# Minibinder design against a DUF6438 domain-containing protein

The target is a DUF6438 domain-containing protein from Erythrobacteraceae.

Target sequence: MKPAASIAVLAFSVAACATTPVQPADVPGPLLIFETGPCFGFCPVFAMTVSPDGRGQFTGTAFTAVLGERNFEVTPAQYEAFRLRLAPYRPDTSITYGYENCDGPVATDAPTVTAGWSQAGGESVSLEWYMGCRQPGLAENPDAIYGAWRELPAVARLVGFDDKRATYGRGD

Starting minibinder sequence: MVSRRELMDLQYEFQLKYQEELGEPIGPDNAEEFMKDFFEDLVKKGILTEEEKEKLYKEMYDKYLGQ

Here is the predicted structure of the unmutated complex.
């Protein structure tokens, strides 16, 4: 019969937490933090931040074309693209996946990737993922977060030697 | 033989010194020489045997440097 269940469907999970974690339209974007760690191999080791005003800082430590600190700038569109690339990985509270917190198998020679969100006014959260931990929800498409820096051409130039280093640095 | 986790830490420590002494980054043009020098240092220190070095070097070369 027709209509009885339809009203319950109108109250359905659309308003629920099934939506992607996006910033409310009236909240300024966060400072975005992105870091990679060493592996046994040719993984780039760097840290970077980029603010919603487009100012960035980069520190290259190993297997990066630039070693040391550099400032860079991004366009508003580039900041937004990078923010959206990281958004699915933003946790409700800071979390670390690795040897001591892993719901999957653990390999021993992989890099770590860290993404952070620091809001003006004090809210900060981070995801730290030792990629040897084959964490469900992360391990199915690891390059989606590990390669997120490629959304930023300025960072890509600092990280990668054009062809070979970019290939080396991917978490295959 | 030492674990892959220990090899990772040793490589990173060696690389930081190597880059400082070299005065430039490690990338495609010097990655092979870096890897050779790293594994030879481990043999010199008794951390690897020559046979272990040959196995690990080939594995890393095939993964990162070879055709």
């Amino acid at each position: 019969m027709k209509p009885a269940a339809s009203i319950a469907v109108l109250a359905f999970s659309v308003a629920a937490c099934a939506t992607t974690p996006v910033q409310p339209a009236d909240v300024p974007g966060p400072l975005l933090i992105f870091e990679t760690g060493p592996c046994f191999g040719f993984c780039p080791v760097f840290a970077m931040t980029v603010s919603p005003d487009g100012r960035g800082q980069f520190t290259g430590t190993a297997f990066t074309a630039v070693l040391g600190e550099r400032n860079f700038e991004v366009t508003p569109a580039q900041y937004e693209a990078f923010r959206l690339r990281l958004a699915p990985y933003r946790p409700d509270t800071s979390i670390t996946y690795g040897y001591e917190n892993c719901d999957g198998p653990v390999a021993t020679d992989a890099p770590t990737v860290t993404a952070g969100w620091s809001q003006a006014g004090g809210e900060s959260v981070s995801l730290e993922w030792y990629m040897g931990c084959r964490q469900p929800g992360l391990a199915e498409n690891p390059d989606a977060i590990y390669g997120a820096w490629r959304e930023l051409p300025a960072v890509a130039r600092l990280v990668g030697f054009d062809d070979k280093r970019a290939t080396y640095g991917r978490g295959d | 033989m030492v674990s892959r986790r220990e090899l990772m830490d040793l490589q990173y420590e060696f690389q930081l010194k190597y880059q400082e002494e070299l005065g430039e980054p490690i990338g495609p043009d010097n990655a092979e020489e870096f890897m050779k020098d790293f594994f030879e240092d481990l043999v010199k220190k008794g951390i690897l045997t020559e046979e272990e070095k040959e196995k690990l070097y080939k594995e890393m070369y095939d993964k990162y440097l070879g055709q």

All structures and binding effects described here are computational predictions, and none rests on experimental measurement.

## The binder's outer helices and the target's Phe40 loop

The first trial is p.Met8Lys + p.Met60Lys + p.Asp62Glu. Binder Met8, in helix 1, lies against target Pro38, Cys39, Phe40 and Asp109. In binder helix 3, Met60 meets target Phe40 and Gly41, while Asp62 has no stable contact.

The modelled interface improves greatly, and this design becomes the baseline. Lys8 keeps the first three of those partners and hydrogen-bonds to the backbone of target Ala110. Lys60 stays against target Phe40 and forms a salt bridge with Asp109, while Glu62 remains uninvolved. Lysine plausibly suits this site because its hydrocarbon stem covers nonpolar surface while its amine reaches polar groups, although no swap can be credited individually.

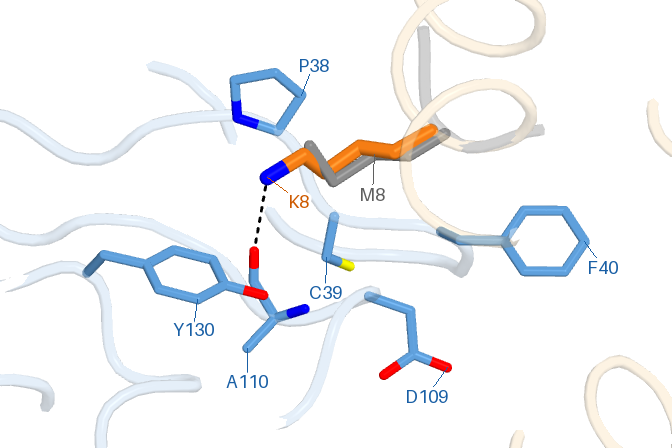
The p.Met8Lys swap near target Pro38, Cys39, Phe40, Asp109 and Ala110, with the old side chain gray, the new one orange and target residues blue. Each close-up shows one of several predicted models, with close polar atoms joined by dashes; the description keeps to bonds found in a majority of the models.

## The binder's connecting loop and middle helix

Next comes p.Pro25Val, at a binder loop residue that rests against target Ala65 and Leu67. The design ranks far worse, and no reliable binding arrangement emerges. Valine is also nonpolar, so the likelier loss is proline's ring, which restricts the backbone and may hold the loop in shape.

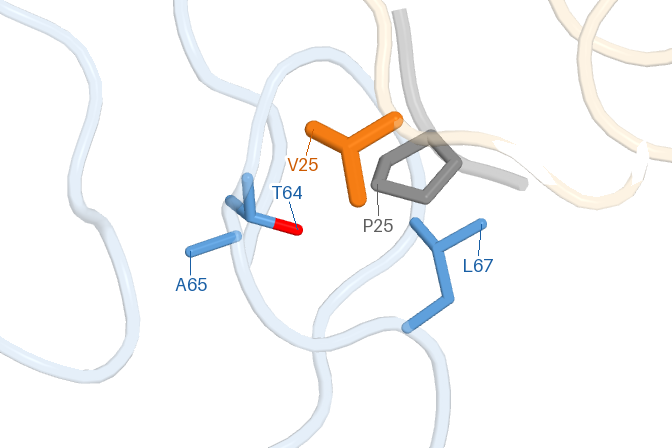
The p.Pro25Val swap beside target Thr64, Ala65 and Leu67.

In binder helix 2, p.Met35Leu replaces a side chain that touches target Phe42. The swap is predicted to be tolerated, with essentially no change, and the baseline stands. Leucine makes the same contact, suggesting that either nonpolar side chain can cover this aromatic ring.

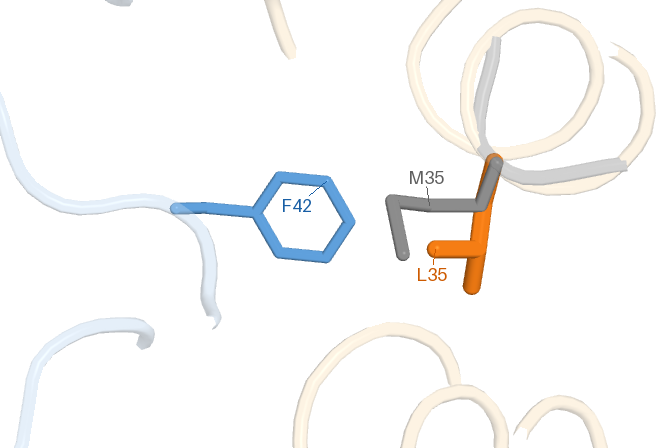
The p.Met35Leu swap next to target Phe42.

## Target strands and aromatic side chains

The trial p.Arg4Glu + p.Tyr12Trp alters binder helix 1. Arg4 contacts target Phe40 and Thr108, and Tyr12 sits among target Pro38, Val45, Thr61 and Ala62. The pair is predicted to be severely damaging, leaving the binder without a dependable placement. Glutamate might be repelled by nearby target Asp109, or tryptophan might crowd the tyrosine's niche; the trial cannot separate these possibilities.

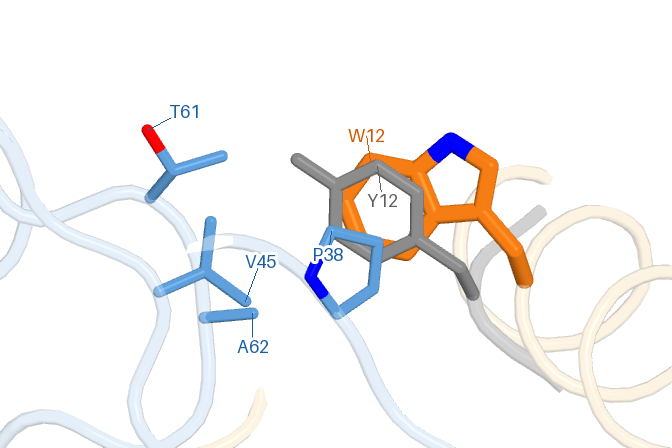
The p.Tyr12Trp swap among target Pro38, Val45, Thr61 and Ala62.

With p.Met35Arg, the binder methionine beside target Phe42 is exchanged for a charged residue. The modelled interface deteriorates. Arginine makes no lasting contact with the target, probably because its charged end prefers water. Together with the leucine result, this suggests a position that needs nonpolar character more than methionine itself.

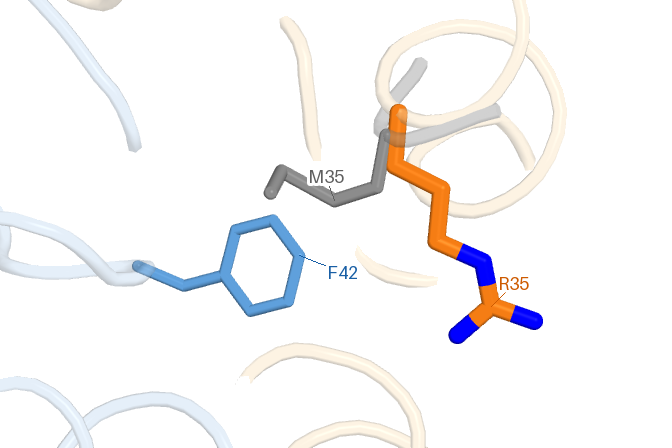
The p.Met35Arg swap next to target Phe42.

Three binder residues change in p.Arg4Leu + p.Gln11Leu + p.Glu24Val. Arg4 meets target Phe40 and Thr108, Gln11 in helix 1 hydrogen-bonds to the backbone of target Gly41, and the loop residue Glu24 grazes target Leu67.

This design ranks much worse. Leu4 retains only target Phe40, Leu11 lies against Phe40 and Gly41 without the hydrogen bond, and Val24 stays marginal. Binder Tyr61 gains hydrogen bonds to the backbone of that target loop, evidently without compensating. Leucine's inability to replace the glutamine's bond is one plausible cost among the three swaps.

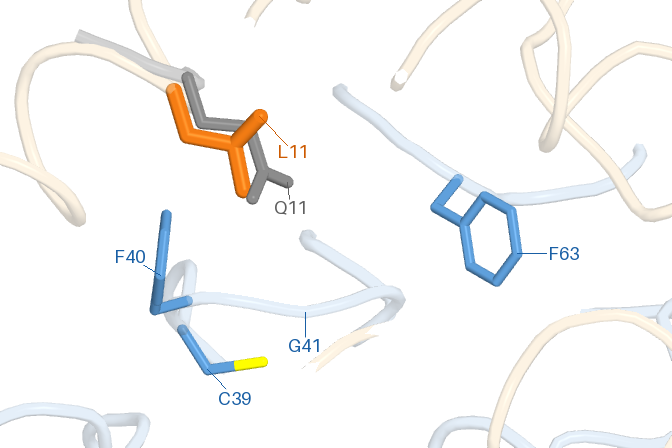
The p.Gln11Leu swap near target Cys39, Phe40, Gly41 and Phe63.

## The target's Ala65, Leu67 and Phe161 surface

In p.Arg4Tyr + p.Pro25Asn + p.Gly27Phe, the binder gives up the arginine at target Phe40 and Thr108, the proline at Ala65 and Leu67, and a loop glycine that only brushes Phe161.

The modelled interface deteriorates sharply, despite new contacts. Tyr4 adds target Asp109, Asn25 hydrogen-bonds to the Ala65 backbone while still touching Leu67, and Phe27 reaches Phe63, Phe161 and Lys164. These contacts do not explain the result. Removing both proline and glycine may disturb the binder loop's shape, which would agree with the earlier valine trial.

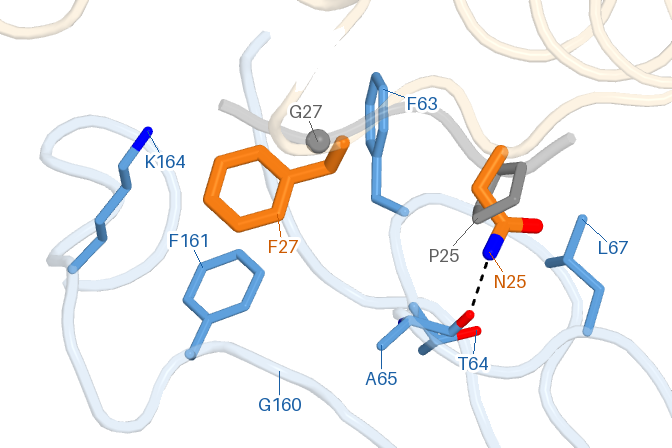
The p.Pro25Asn and p.Gly27Phe swaps near target Phe63, Ala65, Leu67, Phe161 and Lys164.

The following trial is p.Gln19Asp + p.Glu24Ser + p.Phe38His. Gln19, in binder helix 1, hydrogen-bonds to the backbone of target Thr61 and touches Leu67. Binder Glu24 and Phe38 lie just within reach of target Leu67 and Phe40, respectively.

The combination is predicted to be highly damaging. None of the new side chains holds a contact, and the binder shifts: among other changes, its Lys8 leaves target Pro38 and its Tyr12 leaves Val45. Aspartate is shorter than glutamine and cannot donate the same hydrogen bond, so a lost anchor may contribute.

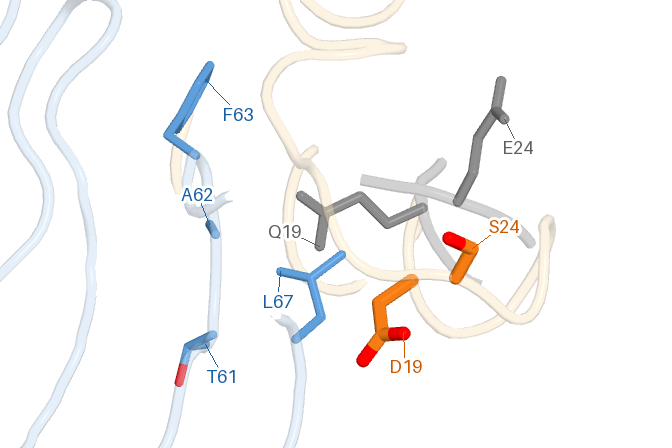
The p.Gln19Asp and p.Glu24Ser swaps near target Thr61, Ala62, Phe63 and Leu67.

## The binder's helix 1 tip and helix 2 surface

Now p.Arg4Tyr is made alone, replacing the binder arginine beside target Phe40 and Thr108. The design ranks about level with the baseline, which is retained. Tyrosine keeps both contacts and adds target Asp109, so a positive charge appears dispensable here. The earlier decline with this swap therefore probably arises from the accompanying loop changes.

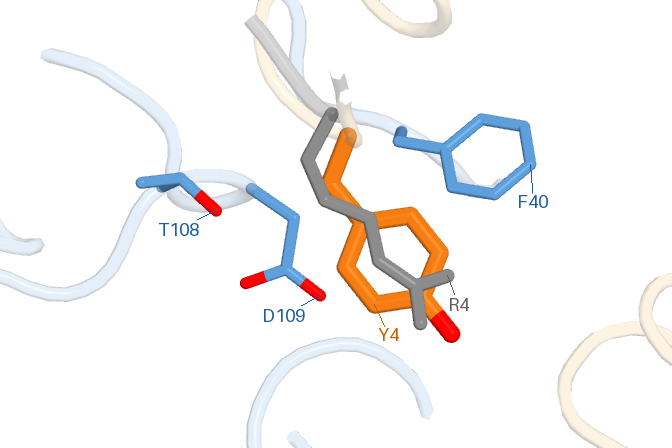
The p.Arg4Tyr swap beside target Phe40, Thr108 and Asp109.

The swap p.Glu33Gln removes a charge from binder helix 2, at a residue with no persistent target contact. The modelled interface is effectively unchanged, and the swap is not kept. Glutamine likewise stays clear of the target, which probably explains the indifference.

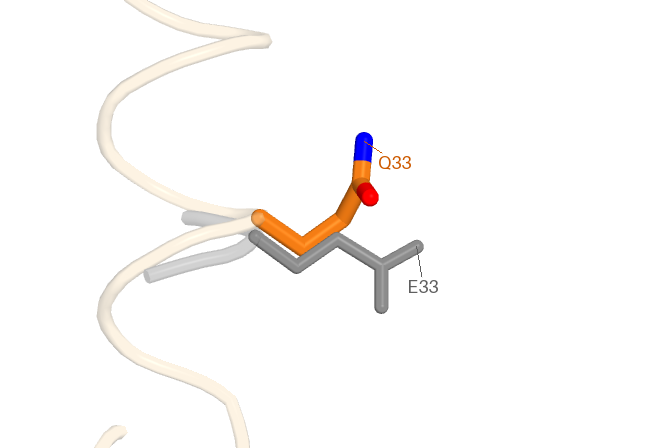
The p.Glu33Gln swap, with no target residue close enough to be drawn.

## Around target Pro38, Phe40 and Gly41

The trial p.Arg5Met + p.Tyr12Arg + p.Phe39Asn involves binder Arg5, which touches target Tyr99; Tyr12, among target Pro38, Val45, Thr61 and Ala62; and Phe39 in helix 2, against target Phe40. It ranks far worse, and the complex cannot be placed with confidence. Exchanging two aromatic rings for polar groups probably removes useful nonpolar packing. Both replacements of Tyr12 accompany steep declines, but neither is tested alone.

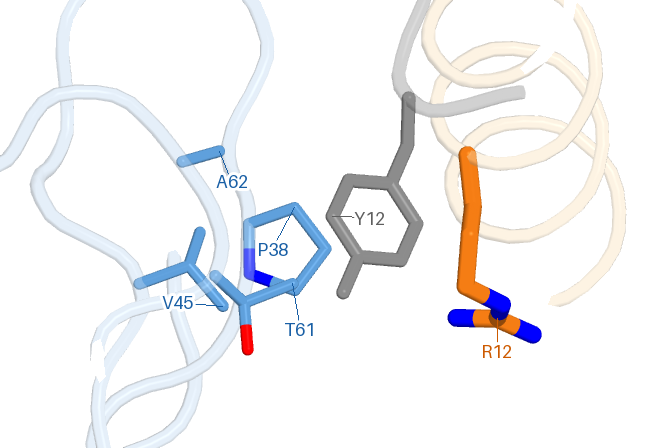
The p.Tyr12Arg swap among target Pro38, Val45, Thr61 and Ala62.

The single swap p.Gln11Trp replaces the binder glutamine that hydrogen-bonds to the backbone of target Gly41. It is predicted to be advantageous and is carried into the baseline.

Tryptophan preserves that bond while spreading across target Phe40, Gly41, Phe42 and Phe63. Its indole offers both a broad nonpolar face and an NH donor, a combination that leucine lacks and that plausibly suits exposed backbone flanked by aromatic rings. The gain comes even though binder Lys8 loses target Pro38 and binder Glu59 approaches the similarly charged target Asp109.

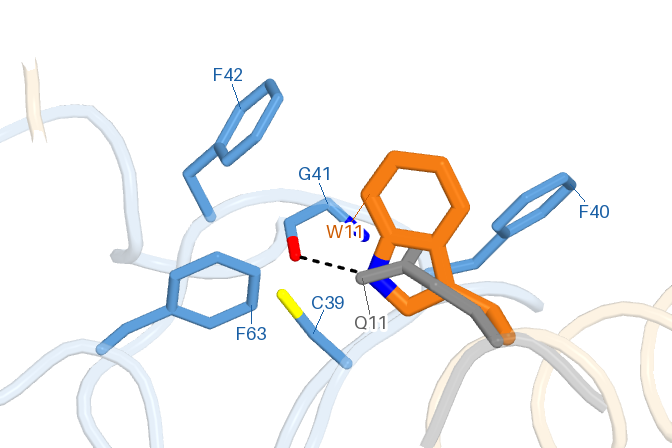
The p.Gln11Trp swap beside target Cys39, Phe40, Gly41, Phe42 and Phe63.

## Around target Phe42 and Phe63

Next is p.Arg4Lys + p.Pro28Val + p.Phe34Asp. In this baseline, binder Arg4 touches target Phe40 and Thr108 and forms a salt bridge with Asp109. Binder Pro28, in the loop, meets target Phe161, and Phe34, in helix 2, meets target Phe42 and Phe63.

The modelled interface deteriorates greatly. Lys4 only skims target Thr108, Val28 touches Arg165 instead of Phe161, and Asp34 makes no sustained contact. Putting a carboxylate where a ring lay against two phenylalanines is a likely cost, although the other swaps also forfeit contacts.

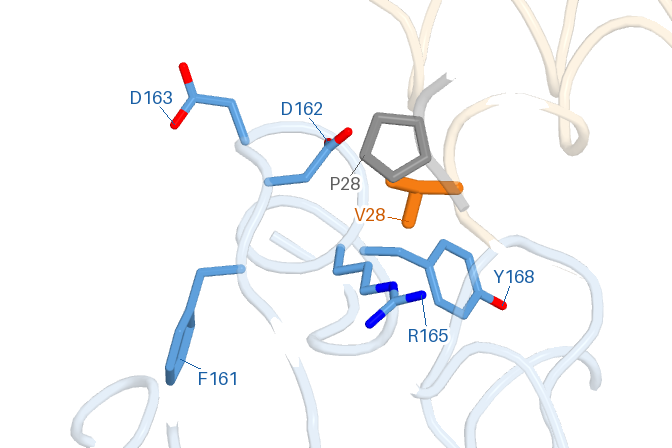
The p.Pro28Val swap near target Phe161, Asp162, Asp163, Arg165 and Tyr168.

In p.Gln15Trp + p.Leu65Phe, the residues replaced are Gln15 of binder helix 1, against target Ala62 and Phe63, and Leu65 of binder helix 3, against target Phe42. The design ranks better, and both swaps enter the baseline.

Trp15 keeps the glutamine's partners and adds target Phe42, which Phe65 also touches. Neighbouring contacts rearrange: binder Pro28 gains target Phe63 and binder Phe38 gains target Phe40, while binder Ile26 leaves target Phe63 and binder Phe34 leaves Phe42. Larger rings probably cover this aromatic patch more fully, though their separate contributions are unknown.

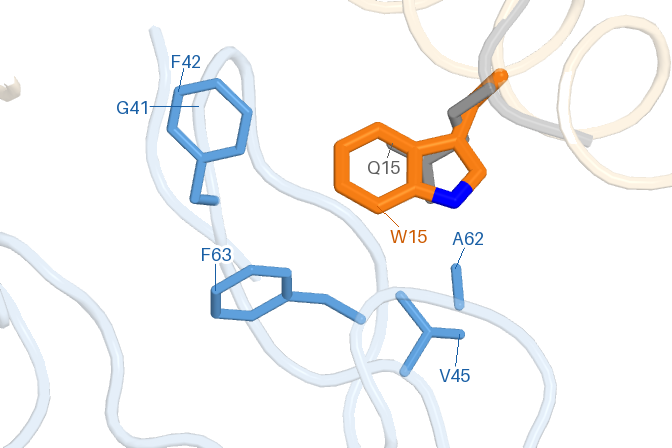
The p.Gln15Trp swap beside target Gly41, Phe42, Val45, Ala62 and Phe63.

## Target Asp109 and the backbone at Gly41 and Thr61

The trial p.Arg5Phe + p.Lys60Asp removes two positive charges from the binder. Arg5 touches target Tyr99, while Lys60 lies against target Phe40, hydrogen-bonds to its backbone and pairs with Asp109.

The change is predicted to be damaging. Phe5 keeps target Tyr99 and adds Thr108. Asp60 still touches target Phe40 but loses both polar interactions. An acid in place of the partner of target Asp109 is the likelier cause, although this swap is not isolated.

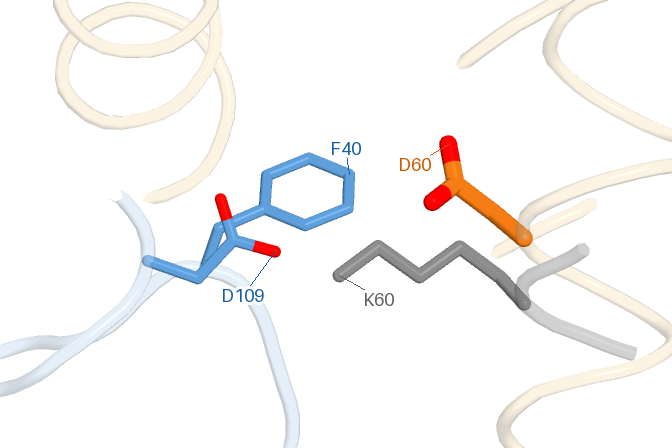
The p.Lys60Asp swap beside target Phe40 and Asp109.

With p.Trp11Val + p.Gln19Tyr + p.Lys63Gln, three more binder residues change. Trp11 covers target Phe40, Gly41 and Phe42 and bonds to the Gly41 backbone. Gln19 bonds to the backbone of target Thr61 and touches Leu67, and Lys63 in helix 3 is at the fringe of target Arg165 and Thr167.

The design ranks far worse, with no trustworthy binding geometry, so the baseline stands. Valine offers neither tryptophan's surface nor its donor, and tyrosine may be unable to reproduce the glutamine's bond. Either could contribute.

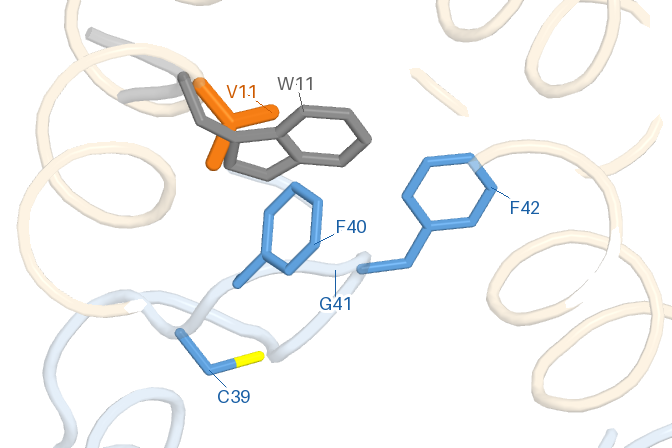
The p.Trp11Val swap beside target Cys39, Phe40, Gly41 and Phe42.

## The assembled interface

The best design carries p.Met8Lys + p.Gln11Trp + p.Gln15Trp + p.Met60Lys + p.Asp62Glu + p.Leu65Phe. It ranks far better than the start, and its interface is predicted with confidence.

Final minibinder sequence: MVSRRELKDLWYEFWLKYQEELGEPIGPDNAEEFMKDFFEDLVKKGILTEEEKEKLYKEKYEKYFGQ

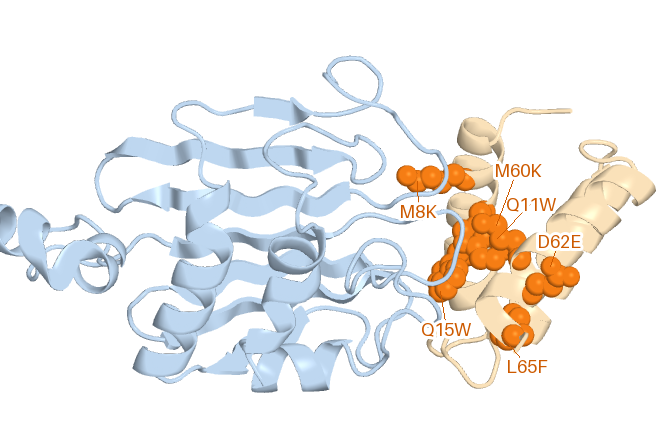
The whole final complex, with the target pale blue, the binder pale orange and side chains that differ from the start as orange spheres.

The predictions favor a binder that encloses the target's Phe40, Gly41 and Phe42 loop and neighbouring Phe63 with nonpolar side chains. Binder Trp11 has the clearest support, combining a large ring with a backbone hydrogen bond. Trp15 and Phe65 are favored as a pair, and position 35 accepts methionine or leucine. Binder Tyr12, Phe34 and Phe39 seem best left aromatic, on evidence from combined swaps only.

Around this centre, the models favor binder Lys8 and Lys60, which reach target backbone and Asp109, and Gln19, which bonds to the backbone of target Thr61. Binder position 4 accepts arginine or tyrosine, and the loop appears to need Pro25.

The predictions argue against charged replacements at binder positions 34 and 35, acids near target Asp109, aliphatic side chains at binder position 11, and reshaping the binder loop, even when doing so adds contacts.